The starting design was a 113-residue nanobody with no confidently modelled position on its target, a SAM-dependent methyltransferase from Ilyobacter (the sequence may be just one domain). Every structure and change in binding described here was computed, not measured.

Target: MTEKEILEKTVAFLEELGKKAGNMMPGDQRKYLARYSIGSMESLRRFWKYKKKQLDDIKGGQCGRFGPKRKSSS

Starting nanobody: QVQLVESGGGLVQPGRSLRLSCAASGYILMFYNVAWYRQAPGKQRELVASISNDGSTNYADSVKGRFTISRDNGKNTVYLQMNSLKPEDTAVYYCNVPNGDYWGQGTQVTVSS

Folding the sequences together gives this model.
């Protein structure tokens, strides 16, 4: 499975979790999300945004012009 | 910080159309049921239309056949297409996530000749 395909499945999974949890009462919501090691809707939102950005960056055509990590000069 | 922002209101003649938008920041609308409400001067706020996170829709009888609620998850936005507008549609329109305290500031729609 490619990196793109893994990200697509991860984003889809997080979206399904959010749709199922979003309308739950807060106590039920916490219990549901805890089954997936997620502490809150805020944590889910942050994780979704992070993975969605990674996916969008791949789809946006990265021509290898991101800033590489550079060695510190000594 | 969660914000809902309504837009697309204005002054229009009877029989015309407007499309309202509800955009969210700091929140992912596709996770939630979203509803449009309206409030005319001196009246209680009333439900106009709702769309569930599974896509099911519901409408007040007064707007059935004229208004359509929809969502674009890619833009994190919910729309209210208002066709065949009547003077009685004049109100401030609000979008809301019913399960939470997330209300927008509202957008004025005025239907007048």
């Amino acid at each position: 499975m490619t990196e793109k395909e893994i990200l697509e499945k991860t984003v889809a999974f997080l979206e399904e979790l959010g749709k199922k949890a979003g309308n739950m009462m807060p106590g039920d919501q916490r219990k549901y999300l805890a089954r997936y090691s997620i502490g809150s809707m805020e944590s889910l939102r942050r994780f979704w945004k992070y993975k969605k950005k990674q996916l969008d960056d791949i789809k946006g055509g990265q021509c290898g012009r991101f800033g590489p990590k550079r060695k510190s000069s000594s | 910080q969660v914000q809902l922002v309504e837009s697309g209101g204005g002054l229009v003649q009877p029989g015309r159309s407007l499309r309202l938008s509800c955009a969210a920041s700091g929140y992912i609308l596709m996770f939630y049921n979203v509803a449009w409400y309206r409030q005319a001067p001196g009246k209680q706020r009333e439900l106009v239309a709702s769309i569930s996170n599974d896509g099911s829709t519901n409408y007040a009888d007064s707007v059935k056949g004229r208004f359509t609620i929809s969502r674009d998850n890619g833009k994190n936005t919910v729309y209210l297409q208002m066709n065949s507008l009547k003077p009685e549609d004049t109100a401030v329109y609000y979008c809301n996530v019913p399960n939470g305290d997330y209300w927008g500031q509202g957008t004025q729609v005025t239907v007048s000749s």

Numbering runs sequentially along each chain rather than following an antibody scheme. All substitutions are in the nanobody.

## Round 1: Positions 28, 31 and 99

I28V+F31W+N99G changed CDR1 and CDR3, with no reliable starting contacts for comparison. What the trio did to predicted binding was strengthen it, making this the current lead.

V28 settled against target R45 and W48, and W31 against target G18, K19, M41, L44, R45 and W48. G99 made no lasting contact. Tryptophan's broad ring plausibly anchored the loop on these helices, though the three effects cannot be separated.

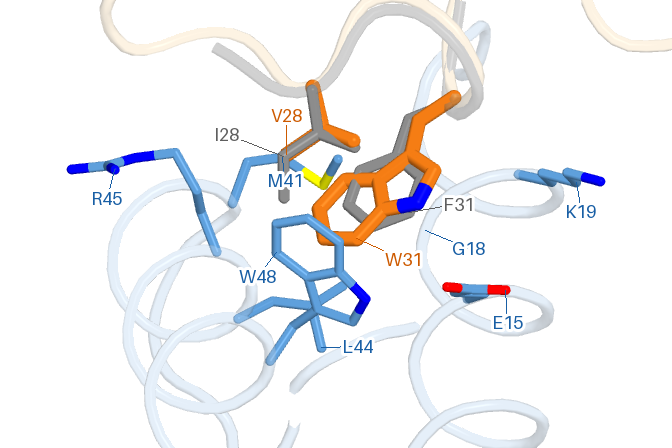
F31W and I28V by target K19, M41, R45 and W48, with old side chains gray, new ones orange and target residues blue. Here and below, any dashes link polar atoms that lie close in one sampled model; the text counts only contacts that most of the models share.

## Round 2: Position 30

M30A shortened a CDR1 side chain that rested on target E15 and W48. The predicted change in binding was an increase, and the variant became the lead.

A30 only grazed target K19, so the contacts do not explain the gain.

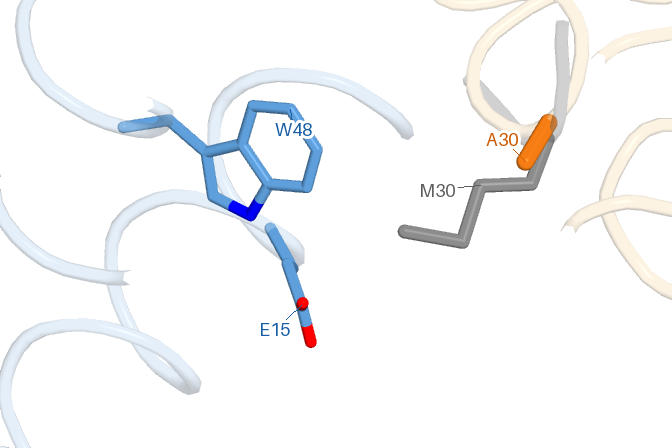
M30A beside target E15 and W48.

## Round 3: Positions 26 and 27

G26Q+Y27I replaced a glycine whose backbone hydrogen-bonded to target R45 and a tyrosine that brushed it. Predicted binding improved, and both were carried forward.

Q26 kept the backbone bond and added another hydrogen bond to R45, a possible source of the gain, while I27 remained peripheral. Elsewhere, nanobody N53 bonded to target N23 and G99 to target Q29. W31 lost target M41, and N33 lost its packing and backbone bond with N23.

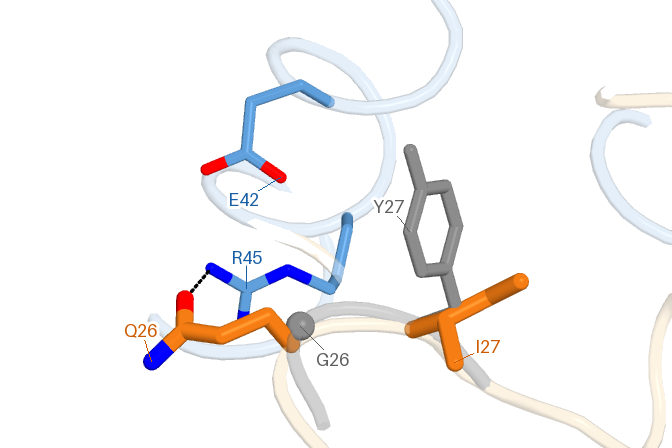
G26Q and Y27I near target E42 and R45.

## Round 4: Position 26

Q26D put a negative charge in place of the glutamine bonded to target R45. This left predicted binding about as it was, and the lead stood.

D26 formed a salt bridge with R45, apparently an even trade for the hydrogen bonds it replaced.

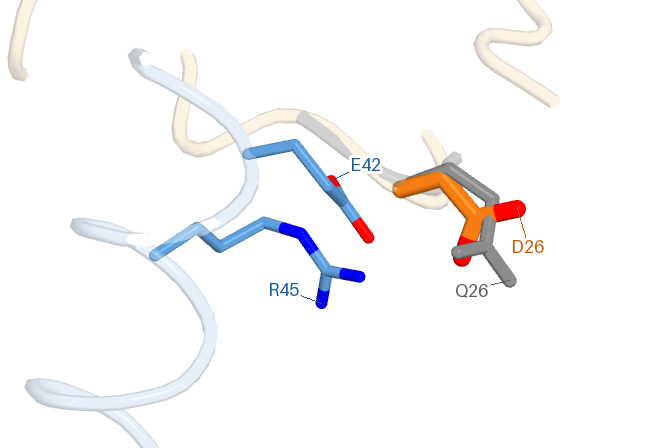
Q26D near target E42 and R45.

## Round 5: Positions 27, 28 and 32

I27V+V28I+Y32H altered the light touch on target R45, the packing on R45 and W48, and a ring lying on target G22 and M41, respectively. The computed result was a decrease in binding, so the lead stayed.

V27 and I28 kept the same partners. H32 hydrogen-bonded to the G22 backbone but lost M41. The smaller, more polar ring may have cost packing, even though W31 regained M41 and N33 sat closer against target N23.

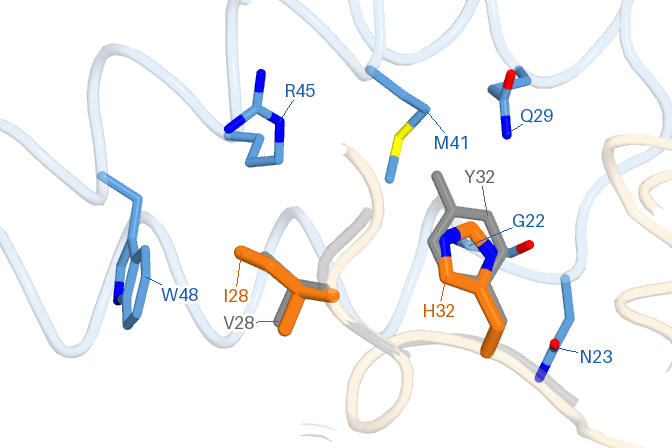
Y32H and V28I with target G22, M41, R45 and W48.

## Round 6: Positions 31, 53 and 99

W31E+N53T+G99I replaced the tryptophan on the target helices, the CDR2 asparagine bonded to target K19 and N23, and the glycine bonded to target Q29. Predicted binding worsened sharply, and the variant was dropped.

No reliable pose remained. Swapping a broad ring for a charge near target E15 is a likely contributor.

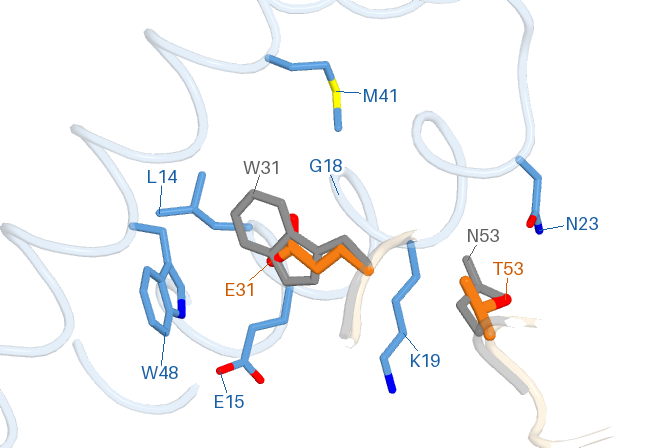
W31E and N53T, overlaid on the earlier pose, near target E15, K19, N23 and W48.

## Round 7: Positions 28, 32 and 99

V28I+Y32E+G99R changed the residues touching target R45 and W48, G22 and M41, and Q29, respectively. Together they greatly weakened predicted binding, and none was kept.

The model could no longer place the nanobody with confidence. Glutamate seems a poor match for the nonpolar G22 and M41, but it was not tested alone.

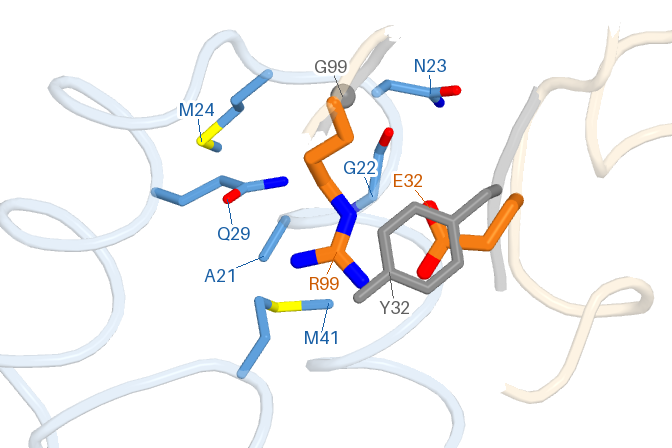
G99R and Y32E, overlaid on the earlier pose, near target G22, Q29 and M41.

## Round 8: Positions 33 and 100

N33F+G100I replaced an asparagine hydrogen-bonded to target N23 and a glycine that skimmed target P26 and Q29. The predicted change was a large decrease in binding, leaving the lead in place.

F33 only brushed target G22 and N23, and I100 found no stable partner. A polar contact had apparently been lost with little in return.

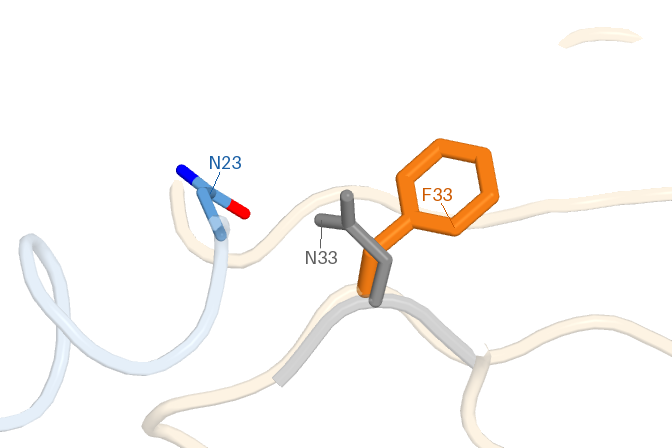
N33F beside target N23.

## Round 9: Position 33

N33V put a small hydrophobic residue at the hydrogen bond to target N23. Predicted binding worsened, and the lead kept N33.

V33 made only slight contact with N23. Valine's side chain cannot hydrogen-bond, which probably explains the loss.

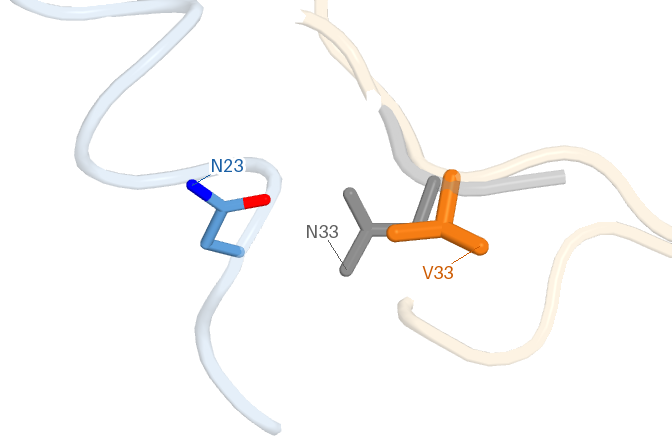
N33V beside target N23.

## Round 10: Positions 26 and 31

Q26G+W31F restored the starting residues at the bonds to target R45 and the main helical contact. The pair weakened predicted binding considerably and was discarded.

G26 merely grazed target E42 and R45. F31 still packed on the helices, picking up target M41 but losing K19 and R45. Both changes loosened the hold on R45, so either could be responsible.

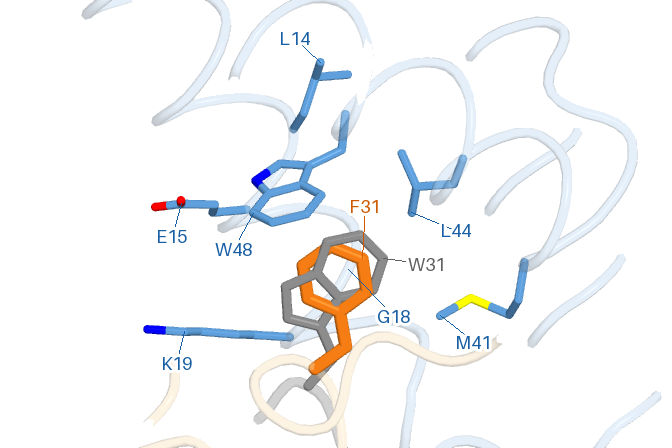
W31F among target E15, G18, K19, M41, L44 and W48.

## Round 11: Positions 27 and 99

I27L+G99L changed a residue at the fringe of target R45 and the glycine whose backbone bonded to target Q29. The computed outcome was a steep fall in binding, and the lead was unchanged.

L27 remained marginal, while L99 packed on target G22 instead of bonding to Q29. That exchange may have been unfavorable, but it hardly explains so large a drop.

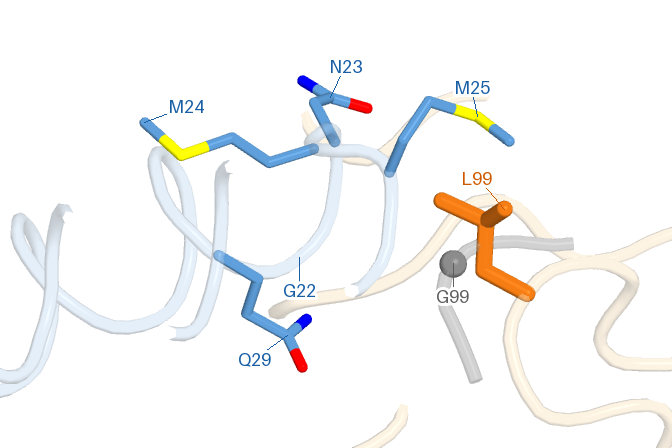
G99L near target G22, M25 and Q29.

## Round 12: Position 32

Y32W enlarged the ring resting on target G22 and M41. Predicted binding roughly held, and the lead retained tyrosine.

W32 kept both partners and reached target Q29, while nanobody G99 lost its bond to Q29. The gain and loss may have cancelled.

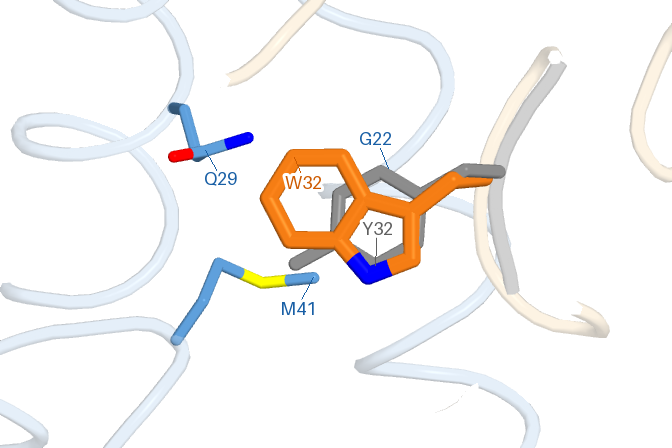
Y32W with target G22, Q29 and M41.

## Round 13: Positions 28, 98 and 99

V28I+P98F+G99Y replaced the valine on target R45 and W48, a proline grazing target M25, and the glycine bonded to target Q29. Their effect on predicted binding was to weaken it, so the lead stayed.

I28 kept valine's partners, F98 had no persistent contact, and Y99 packed on M25. Losing proline's rigidity may have unsettled CDR3, though no single change can be blamed.

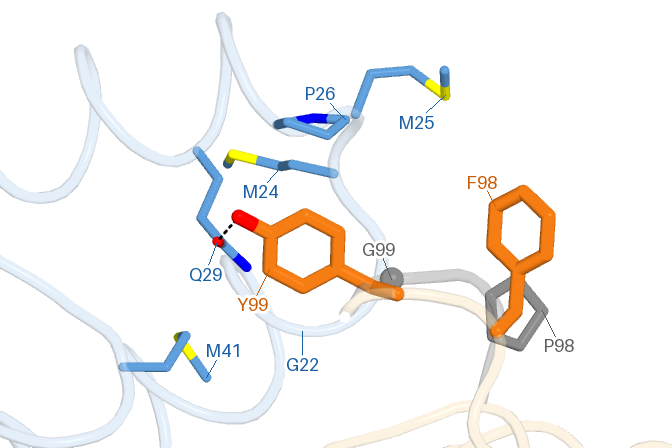
G99Y and P98F near target M24, M25, P26 and Q29.

## Round 14: Positions 28 and 31

V28W+W31Y changed both residues packed against target R45 and W48. The predicted change was a large loss of binding, and the pair was set aside.

No confident placement emerged. Tryptophan may have crowded position 28, or tyrosine may have covered too little at 31.

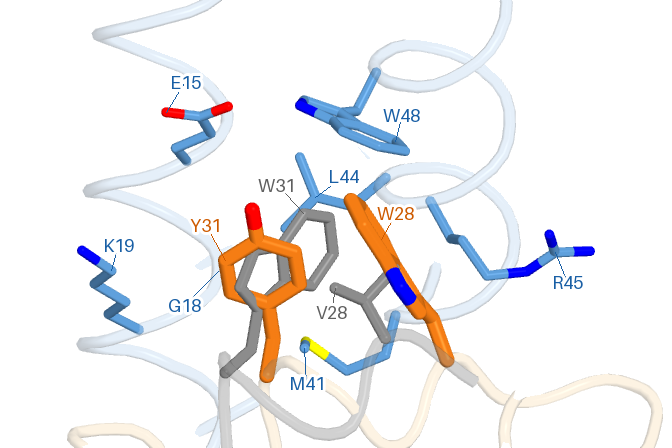
W31Y and V28W near target K19, L44, R45 and W48.

## Round 15: Positions 26, 31 and 98

Q26E+W31R+P98Y replaced the glutamine bonded to target R45, the tryptophan on the helices and the proline beside target M25. Predicted binding worsened greatly, and the lead stood.

The pose became uncertain. Arginine at 31 would bring positive charge near target K19 and R45 while giving up the ring, one plausible cause.

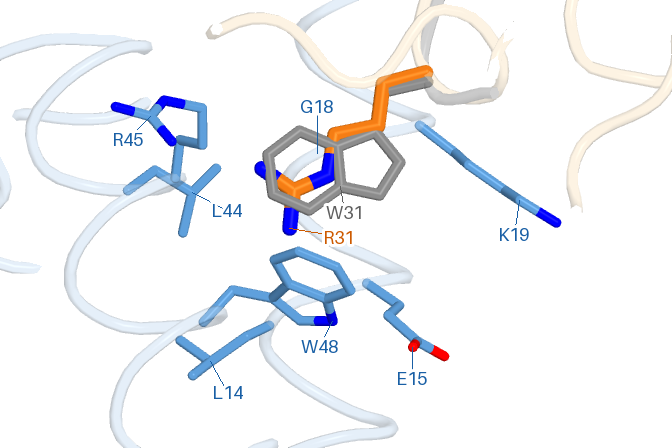
W31R, overlaid on the earlier pose, near target E15, K19, R45 and W48.

## Round 16: Position 33

N33F, this time alone, replaced the asparagine bonded to target N23. It weakened predicted binding severely and was not kept.

F33 again just skimmed target G22 and N23, showing that round 8's loss did not require G100I. With valine also unfavorable, this position appears to need its hydrogen bond, and the ring's bulk may add to the cost.

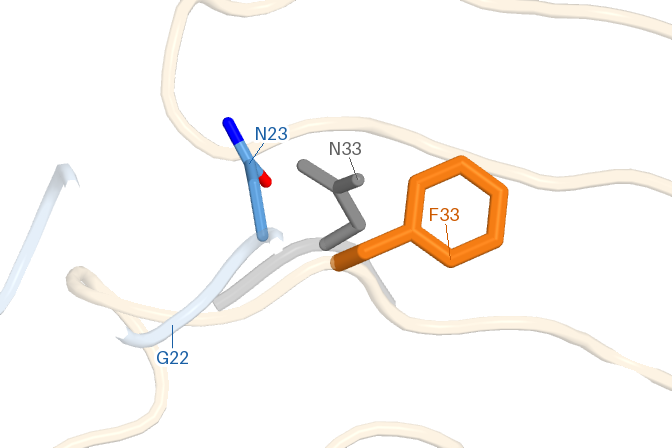
N33F beside target G22 and N23.

## Round 17: Positions 27 and 99

I27Y+G99Y put tyrosines at the fringe of target R45 and in place of the glycine bonded to target Q29. The predicted change in binding was an increase, giving a new lead.

Y27 stayed peripheral, but Y99 spread across target M24, M25 and P26. W31 regained target M41, and N33 recovered its packing and backbone bond with target N23, which N53 released. Y99 covered more nonpolar surface than in round 13, perhaps because P98 was retained, though I27Y may also have helped.

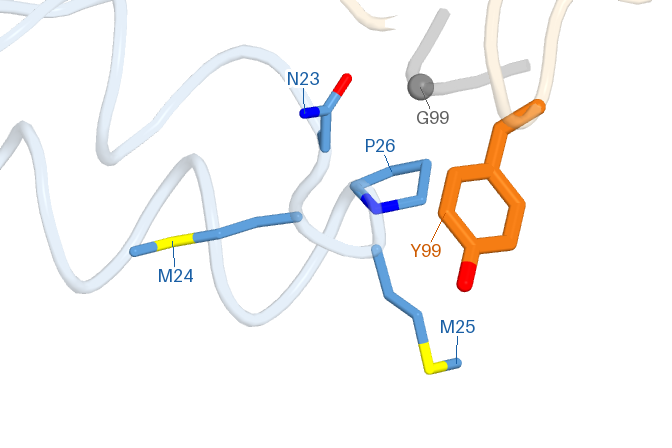
G99Y by target M24, M25 and P26, with the old binder overlaid on the new pose.

## Round 18: Positions 98 and 99

P98E+Y99G replaced the proline now packed on target N23 and the tyrosine covering target M24, M25 and P26. Predicted binding worsened drastically, and neither was kept.

The nanobody lost its defined pose. Earlier leads had managed with G99, so P98E is a suspect, although it was never isolated.

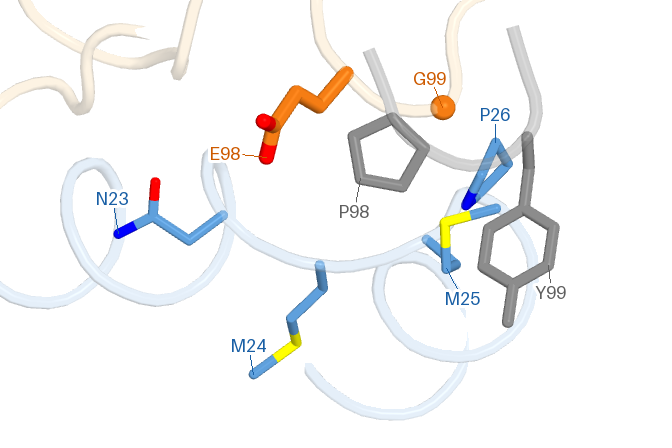
Y99G and P98E near target N23, M24, M25 and P26.

## What the predictions favor

The best design came from round 17 and carried G26Q+I28V+M30A+F31W+N99Y relative to the start. Its predicted binding was far better, with a confidently modelled interface.

Final nanobody: QVQLVESGGGLVQPGRSLRLSCAASQYVLAWYNVAWYRQAPGKQRELVASISNDGSTNYADSVKGRFTISRDNGKNTVYLQMNSLKPEDTAVYYCNVPYGDYWGQGTQVTVSS

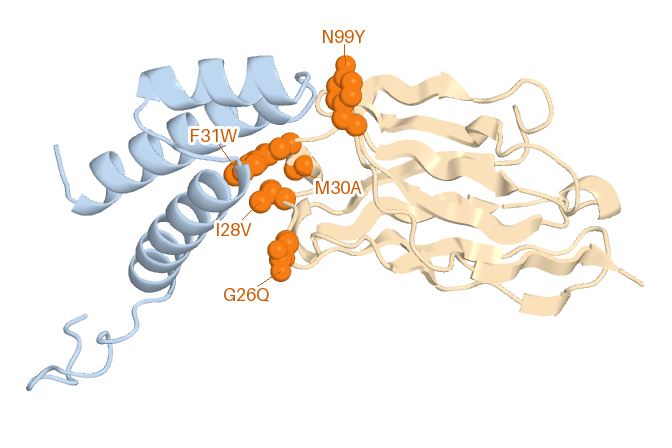
The final complex, with the target pale blue, the nanobody pale orange and side chains that differ from the start as orange spheres.

The predictions favor a broad tryptophan at nanobody position 31, covering target E15, G18, K19, M41, L44, R45 and W48, with a compact valine at 28 against R45 and W48. Position 32 suits a large aromatic, tyrosine or tryptophan, over target G22 and M41. Alanine was preferred to methionine at 30, and glutamine and aspartate served about equally at 26.

Beside those helices, the modelled interface relies on N33 hydrogen-bonding to target N23, with N53 bonding to the backbone of target K19. In CDR3, the favored pairing is P98 on N23 and tyrosine at 99 across target M24, M25 and P26.

The clearest thing to avoid is a hydrophobic residue at 33. Replacing W31 or P98, enlarging V28, or putting histidine or glutamate at 32 also accompanied weaker predicted binding, though always alongside other substitutions.